# Design review: a minibinder for Mesonia nicotinic acid mononucleotide adenyltransferase

The binder covers a surface of β-strands and connecting loops on nicotinic acid mononucleotide adenyltransferase from Mesonia, where aromatic and aliphatic side chains lie among polar ones. All structures here are predictions, and every effect on binding is a judgment computed from the modelled interface, not a measurement.

Target sequence: MKNLILGTFLLAGITLFAQNTSPDFEQEDTLIRGTFYYEDGAVKQEGTYKDGKLHGQWVMYAPDGSKMAIAHYEKGKKVGLWFYYQDQGLTQINYTDNRVAEVSEWKDRNIVYSQSNN

Starting design, 71 residues: MEEIVKAFKKFLDEGADEGEYEVDGKKFSFVKLYPSDDQVYYLVKSSDDLYVIYYENENGKPVLKVKPIKK

The two are predicted to dock like this:
């Protein structure tokens, strides 16, 4: 059986950390905006903090830059409308203080599921 | 700077997600930021100054970093 080549090799010495991109934090009035990155430098998620707690809109991105989710927080709690994007679908959740108030799902522009927890 | 680190260690020892600590007459508020995957960041407030604190791997060892937040 022939040896395979690659497998191994020289891994010594080389450890590739594709690490690096520390998050950026910037002050915006009374809020702090945080931007977090994938190892290749693409934005992974971004949003704001108020008084140290998650606040406002947060956006999460796929590695190719498309949006994966949009979230909303107030005083660190999930509030308002949250959207999760999938290949051909969208899940929408309405939160009130971390509690799910309503869930709706759409596919091909049509709602395929909706449930209220009231 | 040294006060921030000293206060931060007290915060970590208590294991809370947020807290306020005083060192040398100066107060520091800490809150654990939304942990993403493999790295945890902490926001620190002291008076009008804000910092982020985290550990960074340098040559196989964790090193504590304290970075001011720019306005």
């Amino acid at each position: 059986m022939k040896n395979l080549i690659l497998g191994t090799f020289l891994l010594a010495g080389i450890t590739l950390f594709a690490q690096n991109t520390s998050p950026d934090f910037e002050q915006e009035d009374t809020l702090i905006r945080g931007t977090f990155y994938y190892e290749d430098g693409a934005v992974k998620q971004e949003g704001t903090y108020k008084d140290g707690k998650l606040h406002g809109q947060w956006v999460m991105y796929a590695p190719d830059g498309s949006k994966m989710a949009i979230a909303h927080y107030e005083k660190g709690k999930k509030v308002g409308l949250w959207f999760y994007y999938q290949d051909q679908g969208l899940t929408q959740i309405n939160y009130t203080d971390n509690r799910v108030a309503e869930v709706s799902e759409w596919k091909d522009r049509n709602i395929v599921y909706s449930q209220s927890n009231n | 700077m040294e006060e921030i680190v000293k206060a931060f260690k007290k915060f970590l020892d208590e294991g809370a997600d947020e807290g306020e600590y005083e060192v040398d007459g100066k107060k520091f508020s800490f809150v654990k930021l939304y942990p993403s995957d493999d790295q945890v960041y902490y926001l620190v407030k002291s008076s009008d100054d804000l910092y982020v604190i985290y550990y960074e791997n340098e040559n196989g060892k964790p090193v504590l970093k304290v970075k001011p937040i720019k306005k």

At the start, the target's Phe25 is surrounded by binder residues Leu33, Tyr41, Val52 and Ile69. To one side, binder Leu50 and Lys70 meet target Gln27. Elsewhere, binder Val31 and Tyr34 rest against target Gly52 and Leu54 respectively, and binder Asp37 forms a salt bridge with target Lys44.

## K70Q + K71E

K70Q + K71E is expected to reduce affinity relative to the starting design. In the binder's terminal loop, Lys70 shares a backbone hydrogen bond with target Gln27, while Lys71 only grazes that residue. The mutant has no reliably predicted placement. Its more negative tail may suit this acidic stretch of the target poorly, but the two mutations cannot be judged separately.

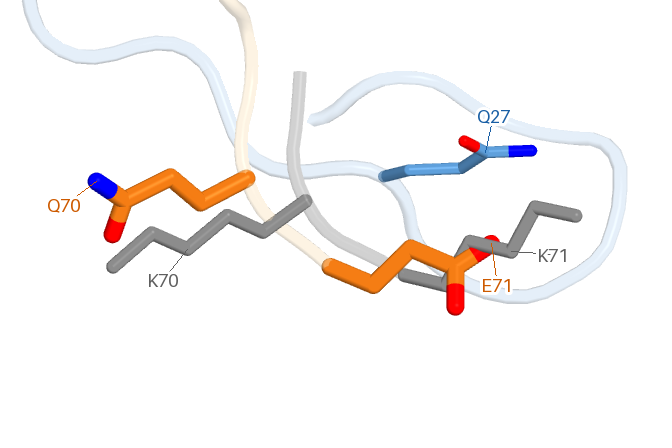
K70Q + K71E beside target Gln27, with old side chains in gray, new ones in orange and the target in blue. Only one of the repeated predictions is pictured each time, with dashes for its possible hydrogen bonds; the text goes by what most predictions agree on, which may be fewer bonds.

## I69R

Predicted affinity falls with I69R. The binder's loop residue Ile69 lies against target Phe25 and Glu26, and with arginine there the complex is too uncertain to assign contacts. A long, charged side chain is probably a poor substitute for compact hydrocarbon beside the phenyl ring.

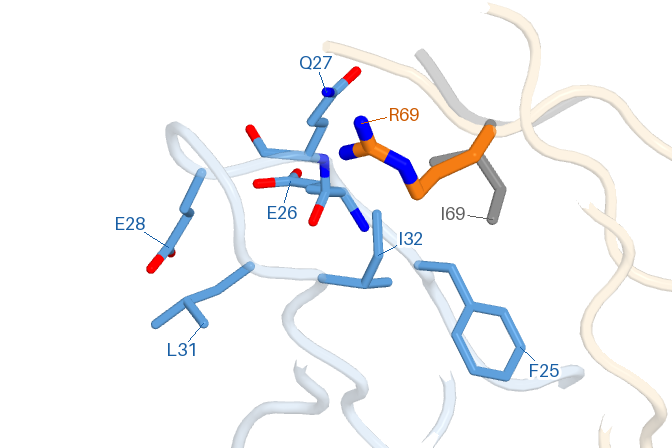
I69R laid onto the earlier design's pose, near target Phe25, Glu26, Gln27 and Ile32.

## L33V

L33V is expected to lower affinity. From a binder loop, Leu33 reaches the aromatic rings of target Phe25 and Tyr49, whereas the valine design settles into no dependable arrangement. Valine is still hydrophobic but is shorter and branches closer to the backbone, so reach and shape may matter here.

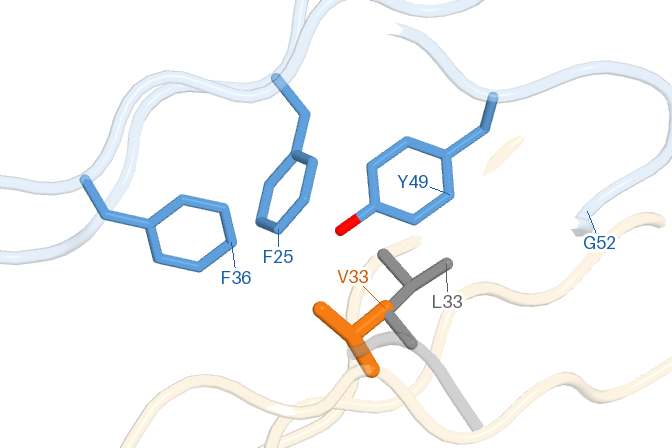
L33V with target Phe25, Phe36, Tyr49 and Gly52.

## L33K

With L33K, the expected result is again reduced affinity. Lysine has the length that valine lacks, but would bring a charge to where leucine meets target Phe25 and Tyr49. Its own contacts cannot be established, though the outcome suggests that length alone is insufficient. The starting design remains the best so far.

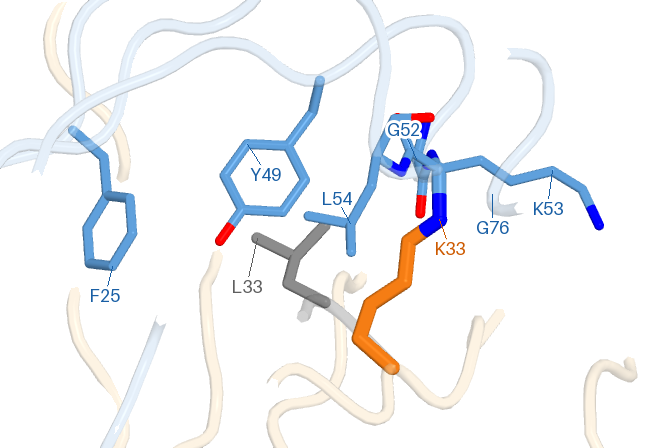
L33K with target Phe25, Tyr49, Gly52 and Leu54.

## Y34M + S36K

Y34M + S36K is expected to enhance affinity greatly, and both mutations are carried forward. In this binder loop, Tyr34 contacts only target Leu54, and Ser36 hardly reaches target Gln45. The new Met34 lies against target Lys53, Leu54 and Gly76, and its backbone hydrogen-bonds to that of Gly52. Lys36 extends along target Phe36, Gln45, Leu54 and Trp58, with hydrogen bonding to Gln45. Binder Asp37 trades its salt bridge with target Lys44 for contact with Phe36.

The flexible side chains appear to fit the loop more closely to a largely hydrophobic patch. This design alone cannot divide the credit between them.

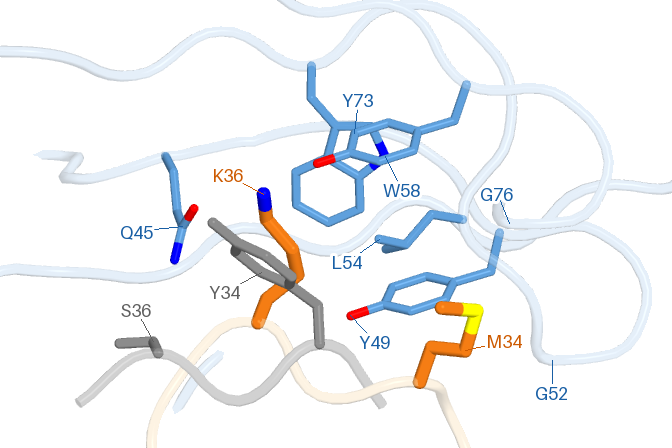
Y34M + S36K among target Gln45, Gly52, Leu54, Trp58 and Gly76.

## Y41I

Against the new best design so far, Y41I is predicted to reduce affinity. Isoleucine at this loop position touches the same target residues as tyrosine: Pro23, Phe25 and Phe36. Nearby, binder Lys36 loses its backbone hydrogen bond to target Gln45, binder Asp37 returns to target Lys44, and binder Gln39 replaces it against target Phe36. A flat aromatic side chain may fit among the target's rings better than a branched one.

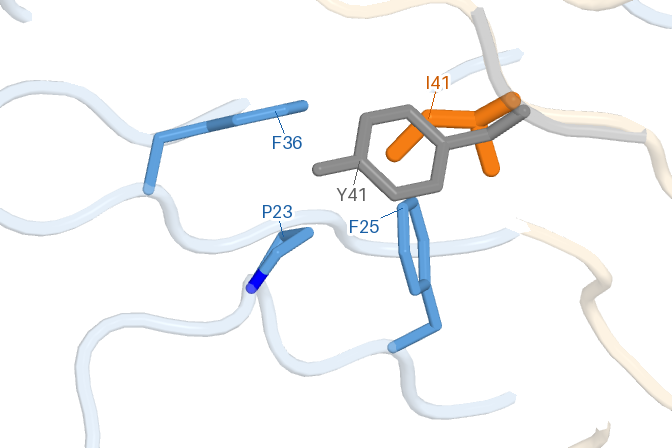
Y41I beside target Pro23, Phe25 and Phe36.

## K32P + L50F

A large loss of affinity is expected from K32P + L50F. Both positions lie in binder strands, with Lys32 just brushing target Gly52 and Leu50 resting on target Gln27. The mutant's position on the target is unresolved. Proline removes a backbone hydrogen-bond donor and could disrupt its strand, while phenylalanine could be too bulky, so either may be responsible.

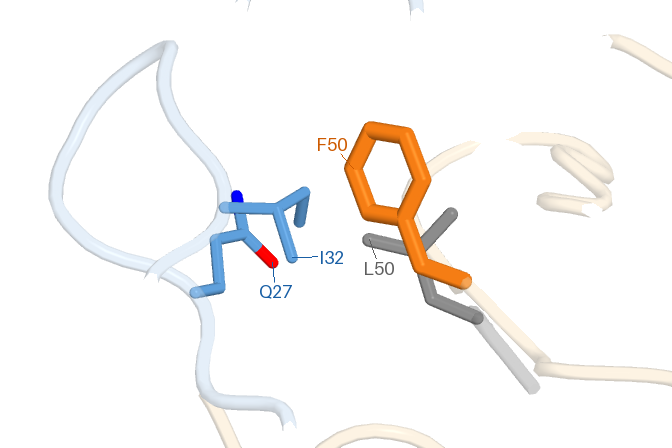
The L50F mutation with target Gln27 and Ile32.

## K71H

K71H leaves expected affinity about the same and is not carried forward. The binder's last residue makes only glancing contact with target Gln27 as either lysine or histidine, which suggests that it contributes little directly.

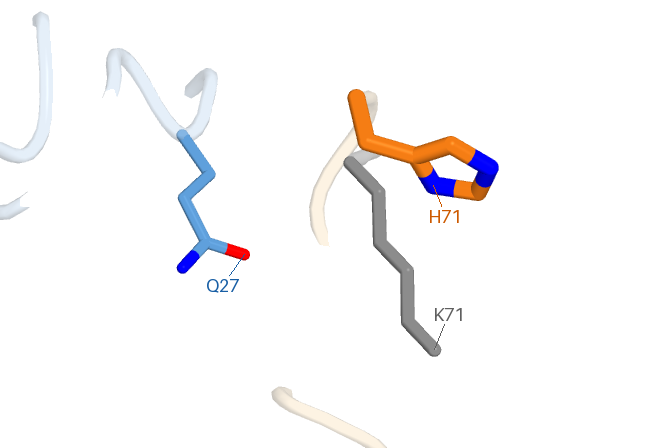
K71H next to target Gln27.

## K36D

K36D is expected to reduce affinity sharply. Binder Lys36 spans target Phe36, Gln45, Leu54 and Trp58, but aspartate finds no lasting partner and the binder shifts. Binder Met34 loses its hydrogen bond to target Gly52 and its contacts with Lys53 and Gly76, while binder Val31 moves against Gly52. A short carboxylate side chain probably cannot stand in for lysine's hydrocarbon stem on this patch.

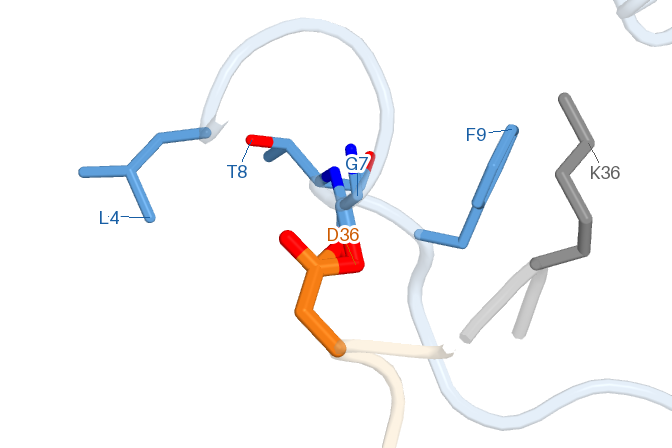
K36D with the old binder laid onto the new pose, near target Leu4, Gly7, Thr8 and Phe9.

## M34V

Much weaker binding is predicted for M34V. Valine preserves the backbone hydrogen bond to target Gly52 and the contact with Leu54, but does not reach Lys53 or Gly76. Binder Val31 gains contact with target Gly52 without making up the difference. Methionine's longer side chain therefore seems to supply something that the backbone bond alone cannot.

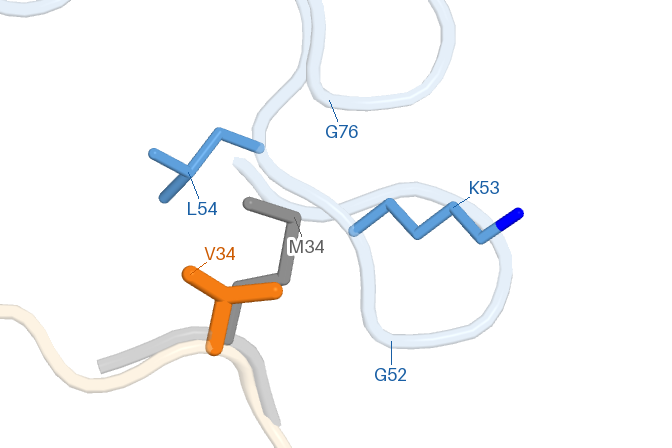
M34V with target Gly52, Lys53, Leu54 and Gly76.

## L50I

L50I is expected to enhance affinity and joins the best design so far. Leucine and isoleucine both meet target Gln27 from this binder strand, so the direct contact does not explain the gain. Binder Lys70, however, adds a backbone hydrogen bond with target Phe25 and a contact with Glu26. Isoleucine is well suited to strands and may help seat the binder's tail along the target.

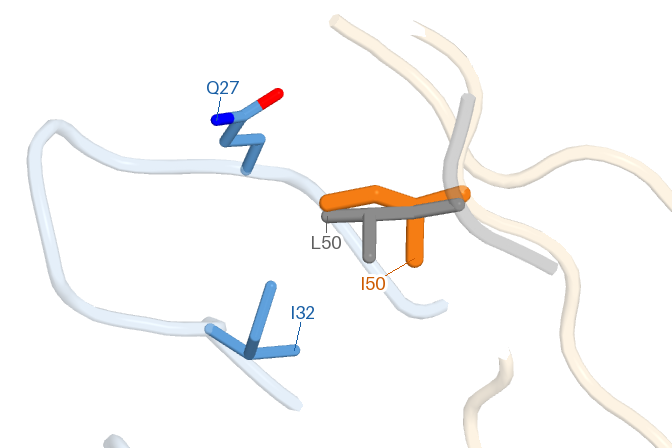
L50I beside target Gln27 and Ile32.

## K70E

Affinity is expected to drop with K70E. Glutamate keeps the backbone hydrogen bond with target Gln27, but gives up the one with Phe25 and the contact with Glu26. Binder Ile50 also parts from Gln27. Repulsion from the target's Asp24 and Glu26 is a plausible cause, and a preference for positive charge here would also fit K70Q + K71E.

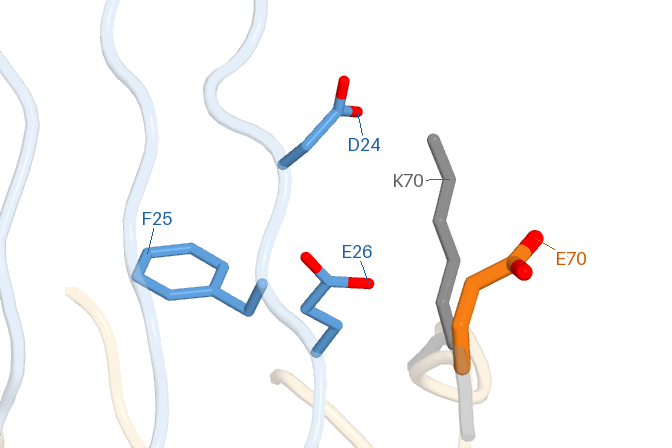
K70E alongside target Asp24, Phe25 and Glu26.

## K32L + M34S

The prediction for K32L + M34S is reduced affinity. Binder position 32 stays at the fringe of target Gly52. Ser34 keeps the backbone bond with Gly52 and the contact with Leu54, and adds hydrogen bonds to the backbones of both, but loses target Lys53 and Gly76. Farther away, binder Ile50 leaves target Gln27, and binder Lys70 loses its bond to target Phe25. Serine's polar contacts may partly offset its short reach, though its effect is not separable from that of K32L.

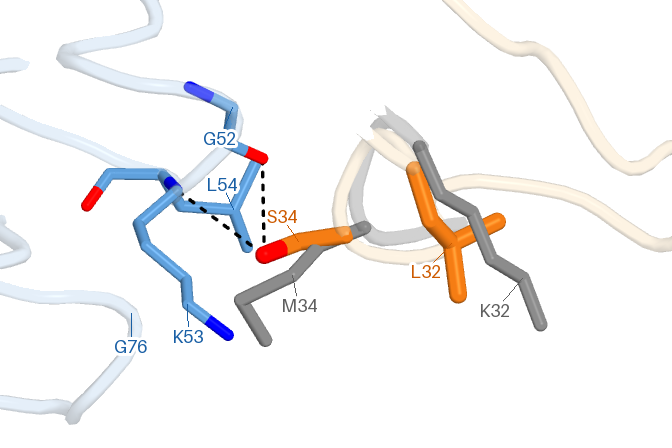
K32L + M34S with target Gly52, Lys53, Leu54 and Gly76.

## Y41M

Y41M is expected to cost a great deal of affinity. In the best design so far, Tyr41 sits against target Pro23 and Phe25, and replacing it with methionine leaves no trustworthy model of the complex. Together with Y41I, this suggests that hydrophobicity is not enough and that the rigid ring matters.

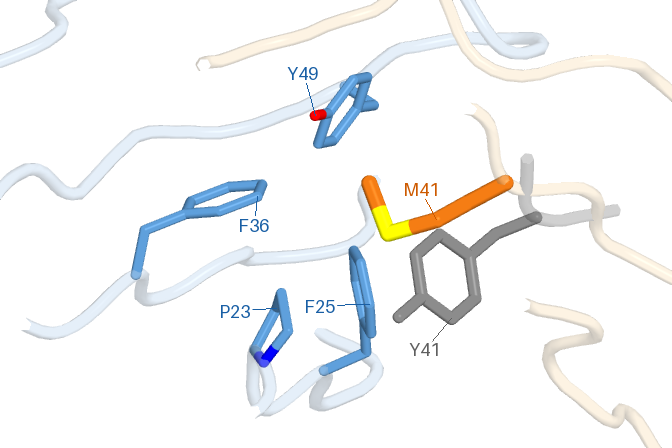
Y41M among target Pro23, Phe25, Phe36 and Tyr49.

## I69V

Predicted affinity is essentially unchanged by I69V, so isoleucine stays. Valine retains the contacts with target Phe25 and Gln27 and adds Glu26, while binder Lys67 gains a hydrogen bond to target Ser22. The position apparently accepts a smaller branched hydrophobe more readily than it does arginine.

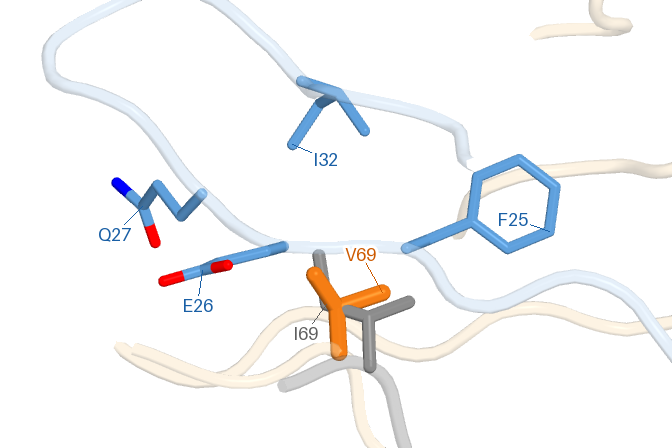
I69V with target Phe25, Glu26, Gln27 and Ile32.

## L33M + I69V

L33M + I69V is expected to reduce affinity greatly. Binder Leu33 touches target Phe25, Tyr49 and Gly52, whereas methionine keeps only Tyr49. Val69 holds target Phe25 and Gln27 and adds Glu26 and Ile32. Among wider changes, binder Tyr54 and Glu56 hydrogen-bond to target Ser22, while binder Lys36 loses its backbone bond to target Gln45 and binder Ile50 leaves Gln27.

Because I69V alone is neutral, the loss points to L33M, at least in this combination. As with valine and lysine, the likely problem is that methionine does not reproduce leucine's shape.

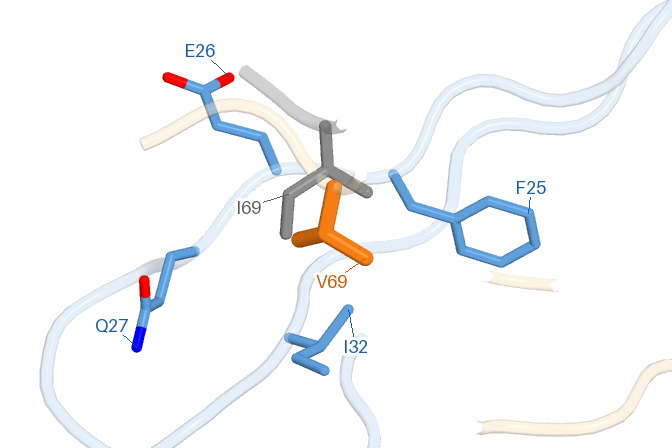
The I69V mutation of this pair, with target Phe25, Glu26, Gln27 and Ile32.

## Y41E

With Y41E, expected affinity falls steeply. Glutamate still touches target Phe25 but loses Pro23, and the binder moves on the target. Removing the ring and placing a charge against nonpolar surface probably both contribute.

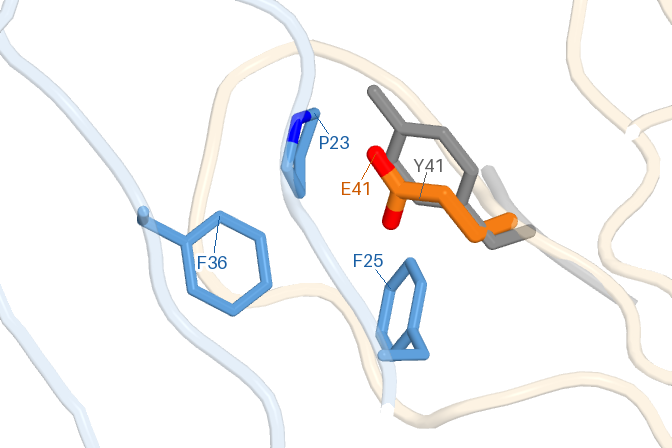
Y41E near target Pro23, Phe25 and Phe36.

## K36M

K36M makes no appreciable difference to predicted affinity and is not retained. Methionine covers target Phe36, Gln45, Leu54 and Trp58 just as lysine does, without the hydrogen bonding to Gln45. This suggests that lysine's charge is dispensable as long as the nonpolar contact remains.

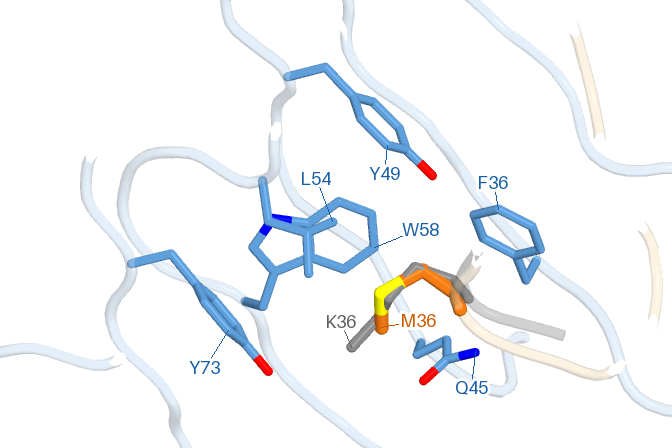
K36M among target Phe36, Gln45, Leu54 and Trp58.

## K36L

K36L is expected to enhance affinity and is kept. Leucine sits against target Phe36, Leu54 and Trp58 and gives up lysine's interactions with Gln45, while binder Asp37 loses contact with target Phe36. A branched, uncharged side chain may fit this patch more snugly, with less flexibility to lose on binding than lysine or methionine.

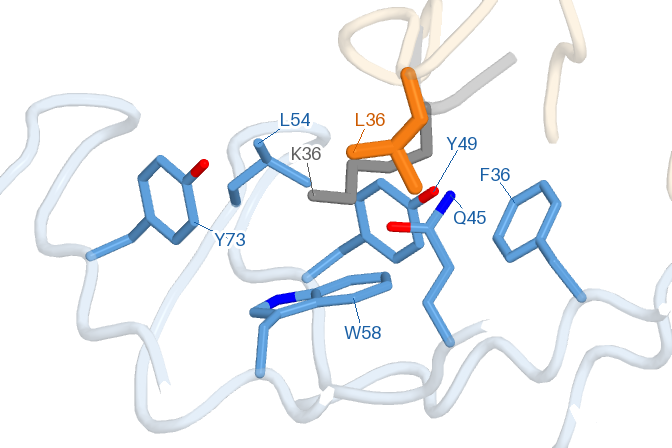
K36L among target Phe36, Gln45, Leu54 and Trp58.

## Y34M + S36L + L50I

The best design overall differs from the start by Y34M + S36L + L50I. It is expected to have much higher affinity than the starting design, and its interface is predicted with confidence.

Final sequence: MEEIVKAFKKFLDEGADEGEYEVDGKKFSFVKLMPLDDQVYYLVKSSDDIYVIYYENENGKPVLKVKPIKK

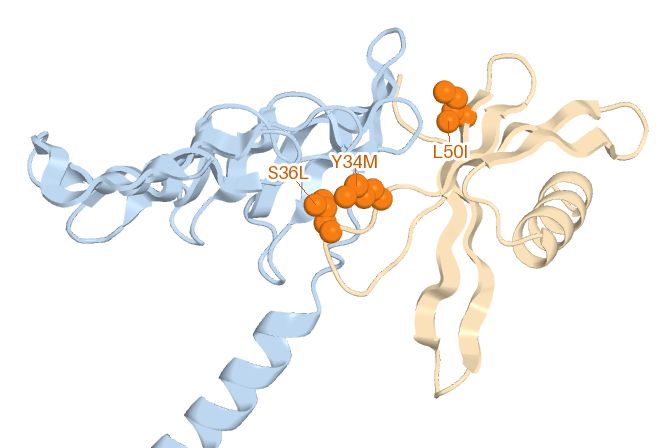
The final complex, with the target in pale blue, the binder in pale orange and the side chains of Y34M + S36L + L50I as orange spheres.

The predictions favor a binder that covers two neighboring hydrophobic areas. Around target Phe25, they prefer leucine at binder position 33, tyrosine at 41 and either isoleucine or valine at 69. Binder Val52 also touches Phe25, and binder Leu43 meets target Ile32, but neither is tested by mutation. Around target Leu54, they favor methionine at binder position 34, reaching target Gly76 and bonding to the backbone of Gly52, and leucine at 36, against target Phe36 and Trp58.

Along the target strand from Phe25 to Gln27, the favored arrangement has isoleucine at binder position 50 and lysine at 70, whose backbone pairs with the target's. The predictions argue against acidic residues at binder positions 36, 41 and 70, basic ones at 33 and 69, and short side chains at 34. At positions 33 and 41, even the hydrophobic substitutes tried are expected to reduce affinity, so the shapes of leucine and tyrosine are worth preserving.